Editing a minibinder against a bacterial DUF6892 domain-containing protein

The starting design is a 64-residue helical minibinder, and its target is a bacterial DUF6892 domain-containing protein.

Target: MSDFLQFDNFNFKLAIIQELMYEQNVLEPRFNVYSFCESEKLSVDPEDFDETPIPEVEAYFERLEIPKEYAQNVESLFFDGGNDIYAQLIPLWDGEDNQFDLENVTEKELSQFSNLKTIDGTIFPFSKEVRDLFESKGIEIEE

Starting design: QSLREWIVAMEILNVTSRVIRQGGGAENVTVDDVMAELAKMPPPGMTPEEVRAEVERDLAEARQ

Computed backbone of the complex, before any changes:
């Protein structure tokens, strides 16, 4: 049994990190791409990224371990083009593509969040399959 | 440098918008509420006075 939350879909993990790190400020340290590049002495210039994630930042969030006890904090998720985490990955992202869309969620990863009651998907339309899964868990989708 | 300034201004706007959402509307949120959130990760290259001026502008616009 892992001590950490497990994810099948990166864009779902990003929404969880947004909630815990930026909305609630309980998952520390708070990630900032400029500070990260400085502290890691990366030759990456965040100002060169407008369409694809900075690879080192993408890897950071992919590898980020989130203790299981944080699952109980997640009561809502926000899929908003203005979310902090998207700008950490793609600092010049203009919001005009679907790369952060939640195209799939597994029951396994979703079932970790027994307190999740609402999802706000104002910018990113969910597929019927994803909507049905949320509804089956009693999760209200607010648009 | 100007691109950094644009990115920092967008960060301030995004944080202001998030604080407004959490407070239930722009009328329920103060400049100090937003400044407290920004202090957790201060925008690089800006003084607190410059950040406050941006927040005041963004909040005033949101209240329109």
């Amino acid at each position: 049994m892992s001590d950490f939350l497990q994810f099948d879909n990166f864009n779902f993990k990003l929404a969880i990190i947004q909630e815990l790190m930026y909305e609630q400020n309980v998952l520390e340290p708070r990630f900032n791409v400029y500070s990260f590049c400085e502290s890691e002495k990366l030759s990456v210039d965040p100002e060169d990224f407008d369409e694809t994630p900075i690879p080192e930042v993408e890897a950071y969030f992919e590898r980020l371990e989130i203790p299981k006890e944080y699952a109980q904090n997640v009561e809502s998720l926000f899929f908003d083009g203005g979310n902090d985490i998207y700008a950490q990955l793609i600092p010049l992202w203009d919001g005009e593509d679907n790369q952060f869309d939640l195209e799939n969620v597994t029951e396994k990863e979703l079932s970790q969040f027994s307190n999740l009651k609402t999802i706000d998907g104002t910018i990113f339309p969910f597929s019927k399959e994803v909507r049905d899964l949320f509804e089956s868990k009693g999760i209200e989708i607010e648009e | 440098q100007s691109l950094r300034e644009w990115i920092v201004a967008m960060e301030i706007l995004n944080v202001t918008s998030r604080v407004i959402r959490q407070g239930g509307g722009a009328e329920n949120v103060t400049v100090d509420d937003v400044m407290a959130e920004l202090a957790k990760m201060p925008p690089p290259g800006m003084t607190p006075e410059e950040v406050r001026a941006e927040v005041e502008r963004d909040l005033a616009e949101a209240r329109q």

All structures here are computed, and each change in binding reflects how a structure prediction model rates the mutant's interface, with nothing measured.

The binder lays its first helix along the target. At one end, binder L3, R4, W6 and I7 cover the patch formed by target Y34, E47 and L92. At the other, binder R18, R21 and Q22 gather around target Y22 and E23, with R18 also reaching target D84. The second helix runs past target R30 and N32. Each mutant is made from the best design so far, called the parent sequence, and compared with it.

Mutant 1. L3K replaces a first-helix leucine that rests on target E47 and L92. The modelled interface improves greatly, and the edit is carried forward. Lysine keeps both contacts, and binder I7 now also reaches target P91. Its long hydrocarbon stem can still lie against leucine, while its positive tip probably suits the acidic surroundings.

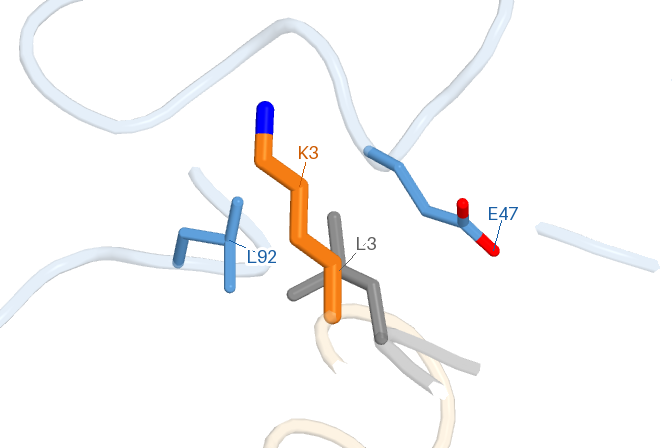
L3K beside target E47 and L92, with the old side chain gray, the new one orange and target residues blue. In every panel, a dashed line is a polar contact in that particular model; only those that persist from model to model count as bonds in the text.

Mutant 2. Q22L changes a first-helix glutamine that hydrogen-bonds to both the side chain and backbone of target E23. This mutant is predicted to bind far worse and is dropped. The model cannot place it with confidence. Leucine's side chain forms no hydrogen bonds, which likely leaves that glutamate short of a partner.

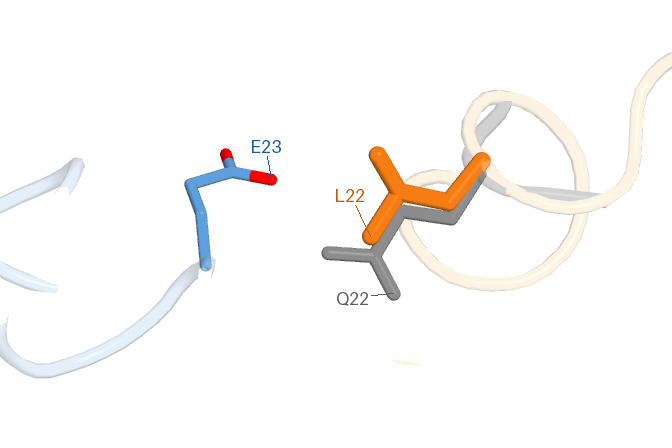
Q22L, overlaid on the earlier pose, with target E23.

Mutant 3. I7L and R18E both fall in the first helix. I7 touches target Y34, E47, P91 and L92, while R18 contacts target Y22 and E23 and forms a salt bridge with target D84. The mutant scores far below the parent sequence, with no reliable pose. Placing an acid between target E23 and D84 is a plausible cause, though the reshaped side chain at position 7 may contribute.

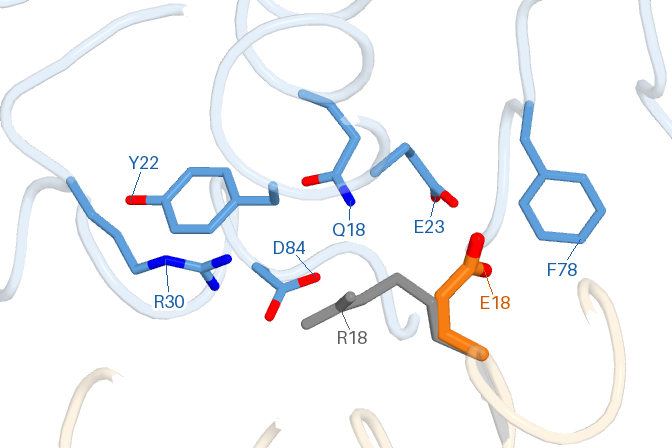
R18E, overlaid on the earlier pose, among target Y22, E23, R30 and D84.

Mutant 4. M10K and E11M alter neighbouring first-helix residues, neither in steady contact with the target. The modelled interaction gets stronger, and both edits join the parent sequence. K10 hydrogen-bonds to the backbone of target P91 and W93, M11 meets target A87, and binder N14 gains a hydrogen bond to the backbone of target G82. Lysine's amine suits exposed backbone carbonyls, but the two edits' contributions cannot be separated.

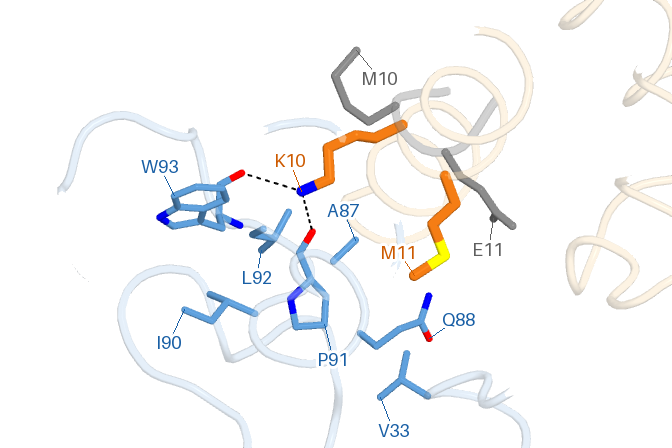
M10K and E11M near target A87, P91 and W93.

Mutant 5. V8S, K10Q, R21Y and E37L come together. V8 grazes target Y34, K10 bonds to the backbone of target P91 and W93, and R21 and E37 form salt bridges with target E23 and R30, respectively. The result is far inferior by the score and has no dependable placement. Losing two charge pairs and the lysine amine could explain this, without singling out any edit.

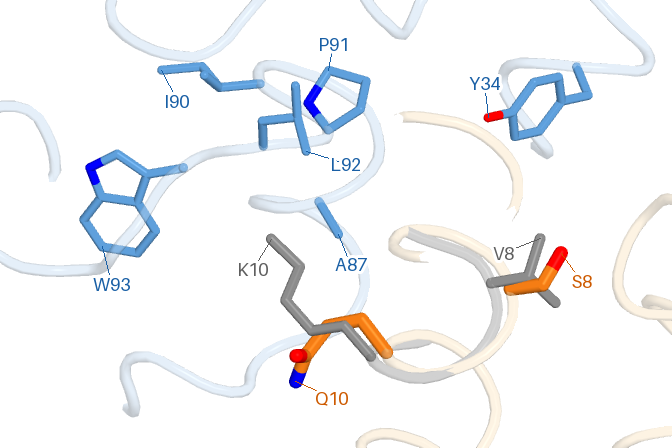
K10Q and V8S, overlaid on the earlier pose, near target Y34, P91 and W93.

Mutant 6. R21E and E37Y act on the same two salt bridges; R21 also lies against target F78. The modelled interface deteriorates sharply, leaving the pose uncertain. Glutamate at position 21 would be expected to repel target E23, and tyrosine offers target R30 no countercharge.

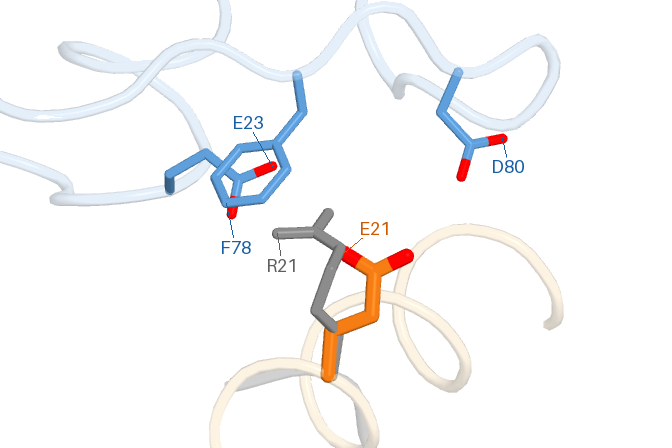
R21E, overlaid on the earlier pose, near target E23, F78 and D80.

Mutant 7. The edits are R4M, N14T, K40W and P44L. R4 touches target Y34 and E47, N14 bonds to target G82, K40 lies against target N25 and R30, and P44, in the loop after the second helix, rests on target Y34. Predicted binding is much worse, so the parent sequence stays. The binder shifts: W40 hydrogen-bonds through the backbone with target N32 and Q88, but M4 only brushes the target, L44 loses steady contact, and binder K3, W6 and I7 each lose a partner. The new contacts apparently cannot offset the displaced first helix.

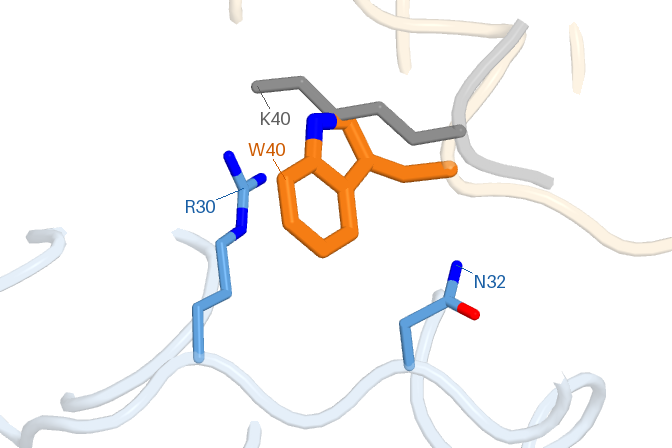
K40W near target R30 and N32, with the old binder overlaid on the new pose.

Mutant 8. P42L replaces a loop proline that has no steady target contact. It scores above the parent sequence and is kept. Binder L42 and M41 now make backbone hydrogen bonds with target N32, M41 reaches target D84, and binder P43 settles on target Y34, although a few first-helix contacts disappear. Removing proline frees a backbone NH and relaxes the loop, so the benefit may owe little to leucine's side chain.

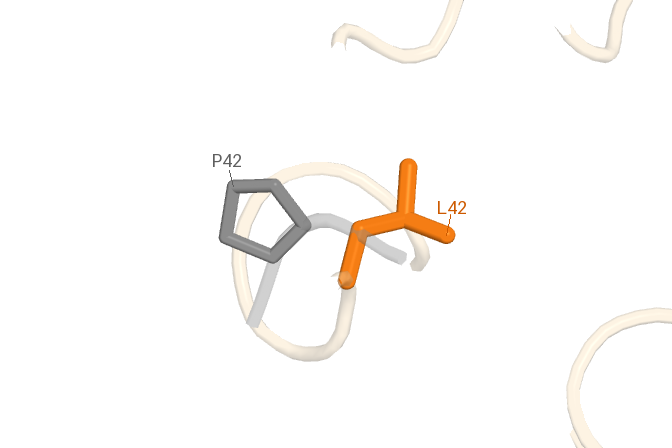
P42L, with the old binder overlaid on the new pose and no target residue near enough to draw.

Mutant 9. Q1N, I7V, N14M and Q22E span the terminus and first helix. Q1 has no steady partner, I7 touches target E47, P91 and L92, N14 meets target G82, and Q22 bonds to target E23. The modelled interaction gets much weaker, and no convincing pose emerges. A smaller residue at position 7 and an acid facing target E23 are both suspects.

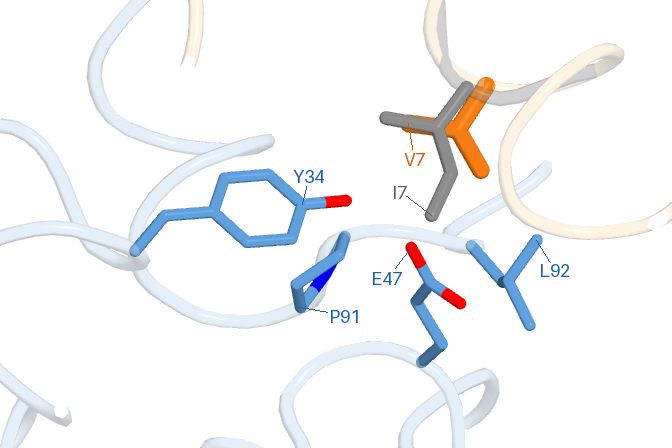
I7V, overlaid on the earlier pose, near target Y34, E47, P91 and L92.

Mutant 10. K40L removes a second-helix positive charge lying against target R30. The score is essentially unchanged, and the parent sequence stands. Leucine still touches that arginine and adds a backbone hydrogen bond with target N32, while binder M41 loses target D84. Any relief from charge repulsion seems small or cancelled out.

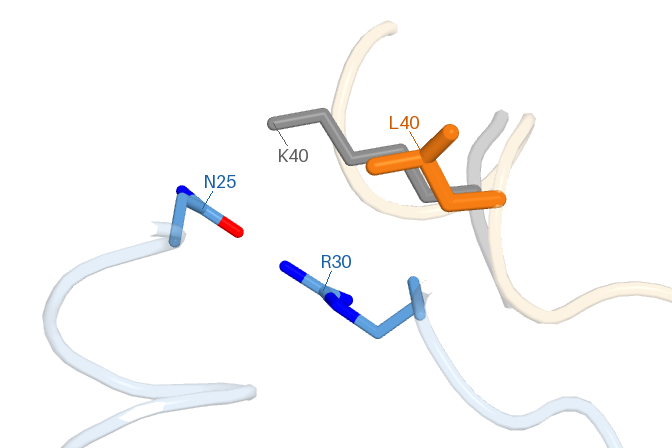
K40L beside target N25 and R30.

Mutant 11. R18S shortens the arginine that engages target Y22, E23 and D84, and P44L changes the proline resting on target Y34 and S35. This pair falls far below the parent sequence by the score, with no trustworthy pose. Serine cannot replace the salt bridge, but P44L also appeared in mutant 7, so either edit could be responsible.

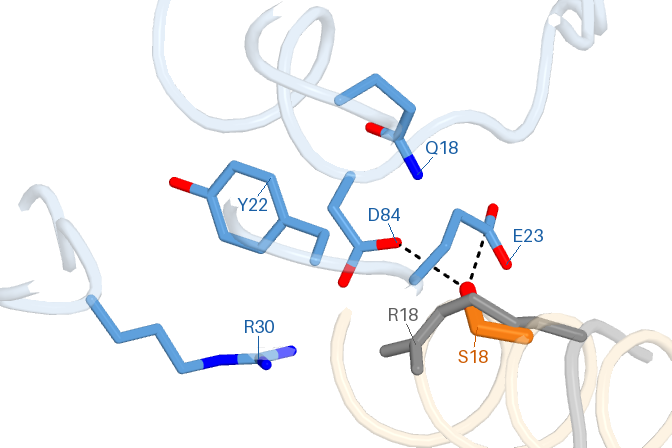
R18S near target Y22, E23, R30 and D84.

Mutant 12. M46V alters a loop residue with no steady target contact. The modelled interface deteriorates severely, and the edit is discarded. Valine makes no steady contact either, yet the binder moves: its K3 trades target E47 for salt bridges with target D50 and E51, its R4 leaves target E47, and its W6 leaves target L92. Contacts at position 46 do not explain this; methionine may support the binder's own shape.

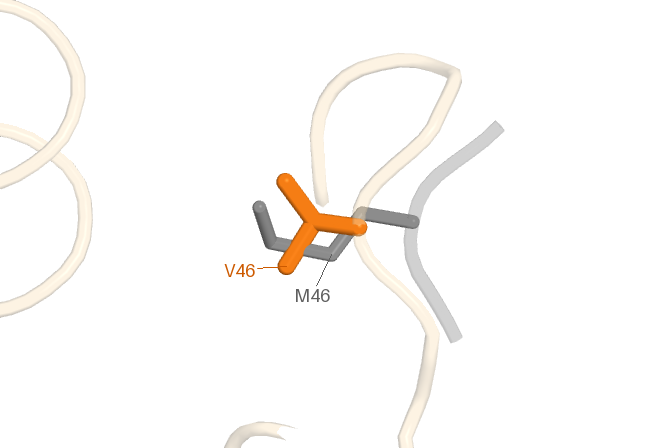
M46V, with the old binder overlaid on the new pose and no target residue within drawing range.

Mutant 13. W6Q and P43N change residues that rest on target L92 and Y34, respectively. The mutant is predicted to bind much worse and cannot be confidently positioned. Both edits swap a ring for a polar amide, probably giving up hydrophobic packing.

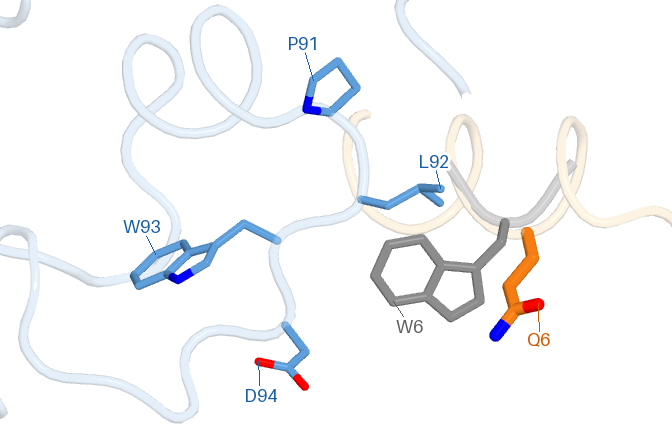
W6Q, overlaid on the earlier pose, near target P91, L92, W93 and D94.

Mutant 14. W6F accompanies K40F, L42Q and P44T. The old residues meet, in order, target L92, R30, N32, and the Y34 and S35 pair. The modelled interaction gets weaker, and none of the edits is kept. In a shifted pose, F40 spreads over target R30, F31 and N32, Q42 bonds to target N32, and T44 moves to target E47, P91 and L92. F6 loses steady contact and binder K3 leaves its former partners, suggesting that the loop gains ground at the first helix's expense.

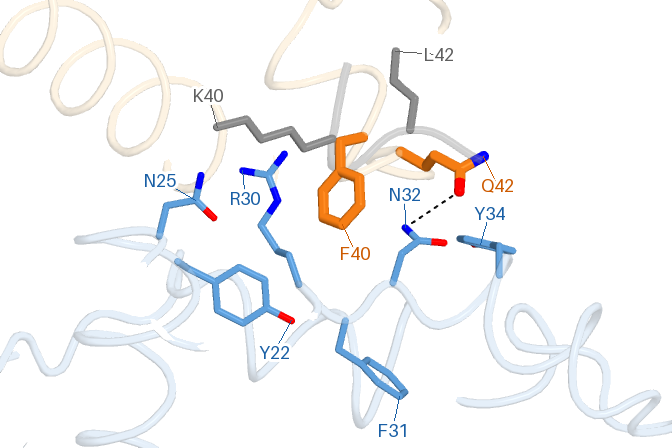
K40F and L42Q near target R30, F31, N32 and Y34.

Mutant 15. Q1M, I7R, K10E and R21E are combined. Q1 has no steady contact, I7 lies on target E47, P91 and L92, K10 bonds to the backbone of target P91 and W93, and R21 meets target E23 and F78. By the score, this is far inferior, and its pose is unresolved. The new acids are likely poor partners for carbonyls and glutamate, and arginine may fit badly in isoleucine's place.

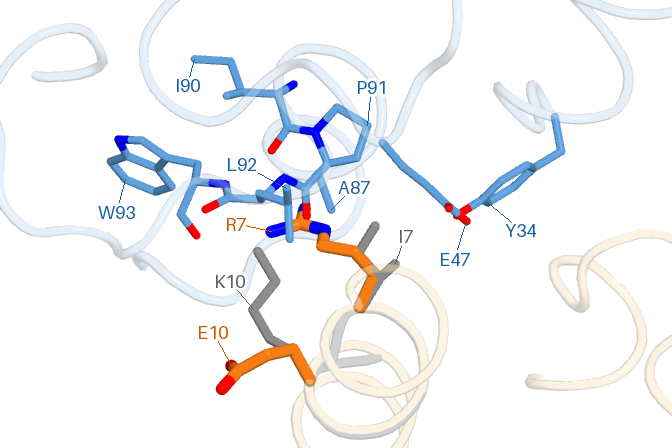
I7R and K10E, overlaid on the earlier pose, near target E47, P91, L92 and W93.

Mutant 16. K40L returns with M41E, T47D and D58V. K40 lies against target R30, and M41 touches target Y22, R30, N32 and D84. Binder T47 in the loop and D58 in the third helix have no steady contacts. The modelled interface improves, and all four edits are carried forward. E41 forms a salt bridge with target R30, despite sitting near target D84, and L40 makes a backbone bond with target N32; the other two remain out of contact. Since K40L alone was neutral, the new charge pair is a likely contributor, though M41E is never tested alone.

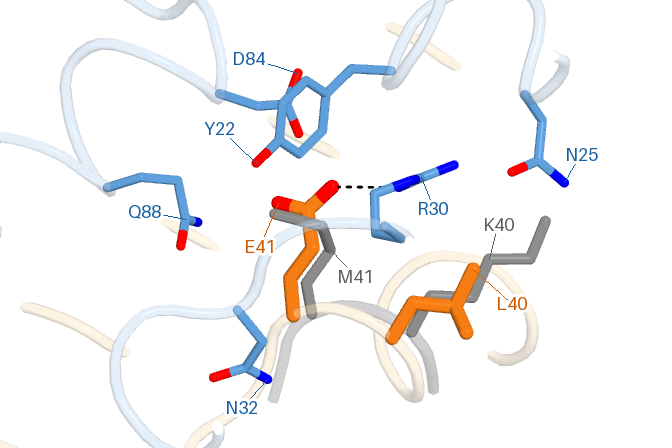
M41E and K40L near target Y22, R30, N32 and D84.

Mutant 17. Q22R and E37N change the residues that hydrogen-bond to target E23 and form a salt bridge with target R30, respectively. The mutant scores about level with the parent sequence and is not adopted. R22 keeps the backbone bond and forms salt bridges with target E19 and E23, while N37 hydrogen-bonds to target R30. Both substitutions may be tolerated, or a gain at one may mask a loss at the other.

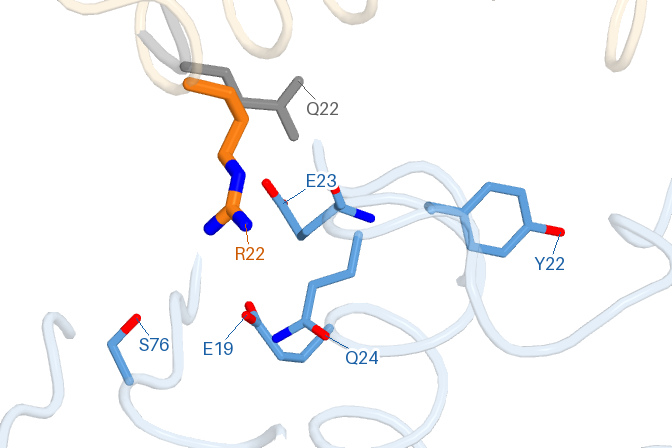
Q22R near target E19, Y22 and E23.

The best design is mutant 16, which carries L3K, M10K, E11M, K40L, M41E, P42L, T47D and D58V. It has a confidently modelled interface and is predicted to bind far better than the start. In it, binder K3 and R4 form salt bridges with target D48 and E47, respectively.

Final design: QSKREWIVAKMILNVTSRVIRQGGGAENVTVDDVMAELALELPPGMDPEEVRAEVERVLAEARQ

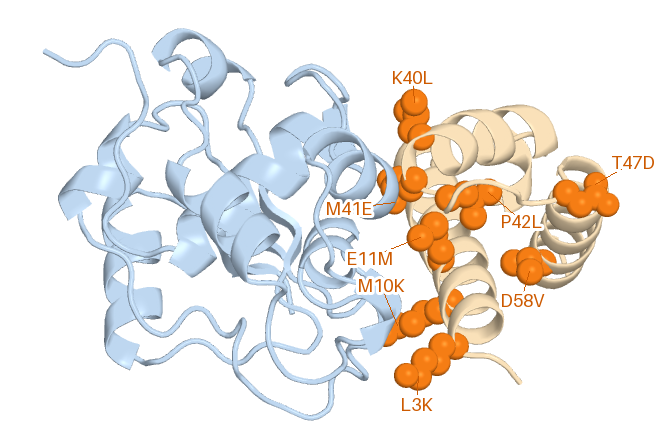
The final complex, with the target pale blue, the binder pale orange and side chains that differ from the start as orange spheres.

The predictions favor a first helix that offers positive charge and hydrogen-bond donors to a largely acidic surface. That means lysine at binder position 3, arginine at 4, 18 and 21, lysine at 10 for the target backbone near W93, and a donor such as glutamine or arginine at 22 for target E23. Binder W6 and I7 supply hydrophobic packing around target L92. Further along, the favored design meets target R30 with acids at 37 and 41, frees the backbone at 42 for target N32, and keeps binder P43 and P44 on target Y34.

The predictions disfavor leucine at binder position 22 and valine at 46, each tested alone. Acids at 10, 18, 21 or 22, large aromatics at 40, and replacements of binder W6, I7, P43 or P44 also look best avoided, though that evidence comes only from combined edits.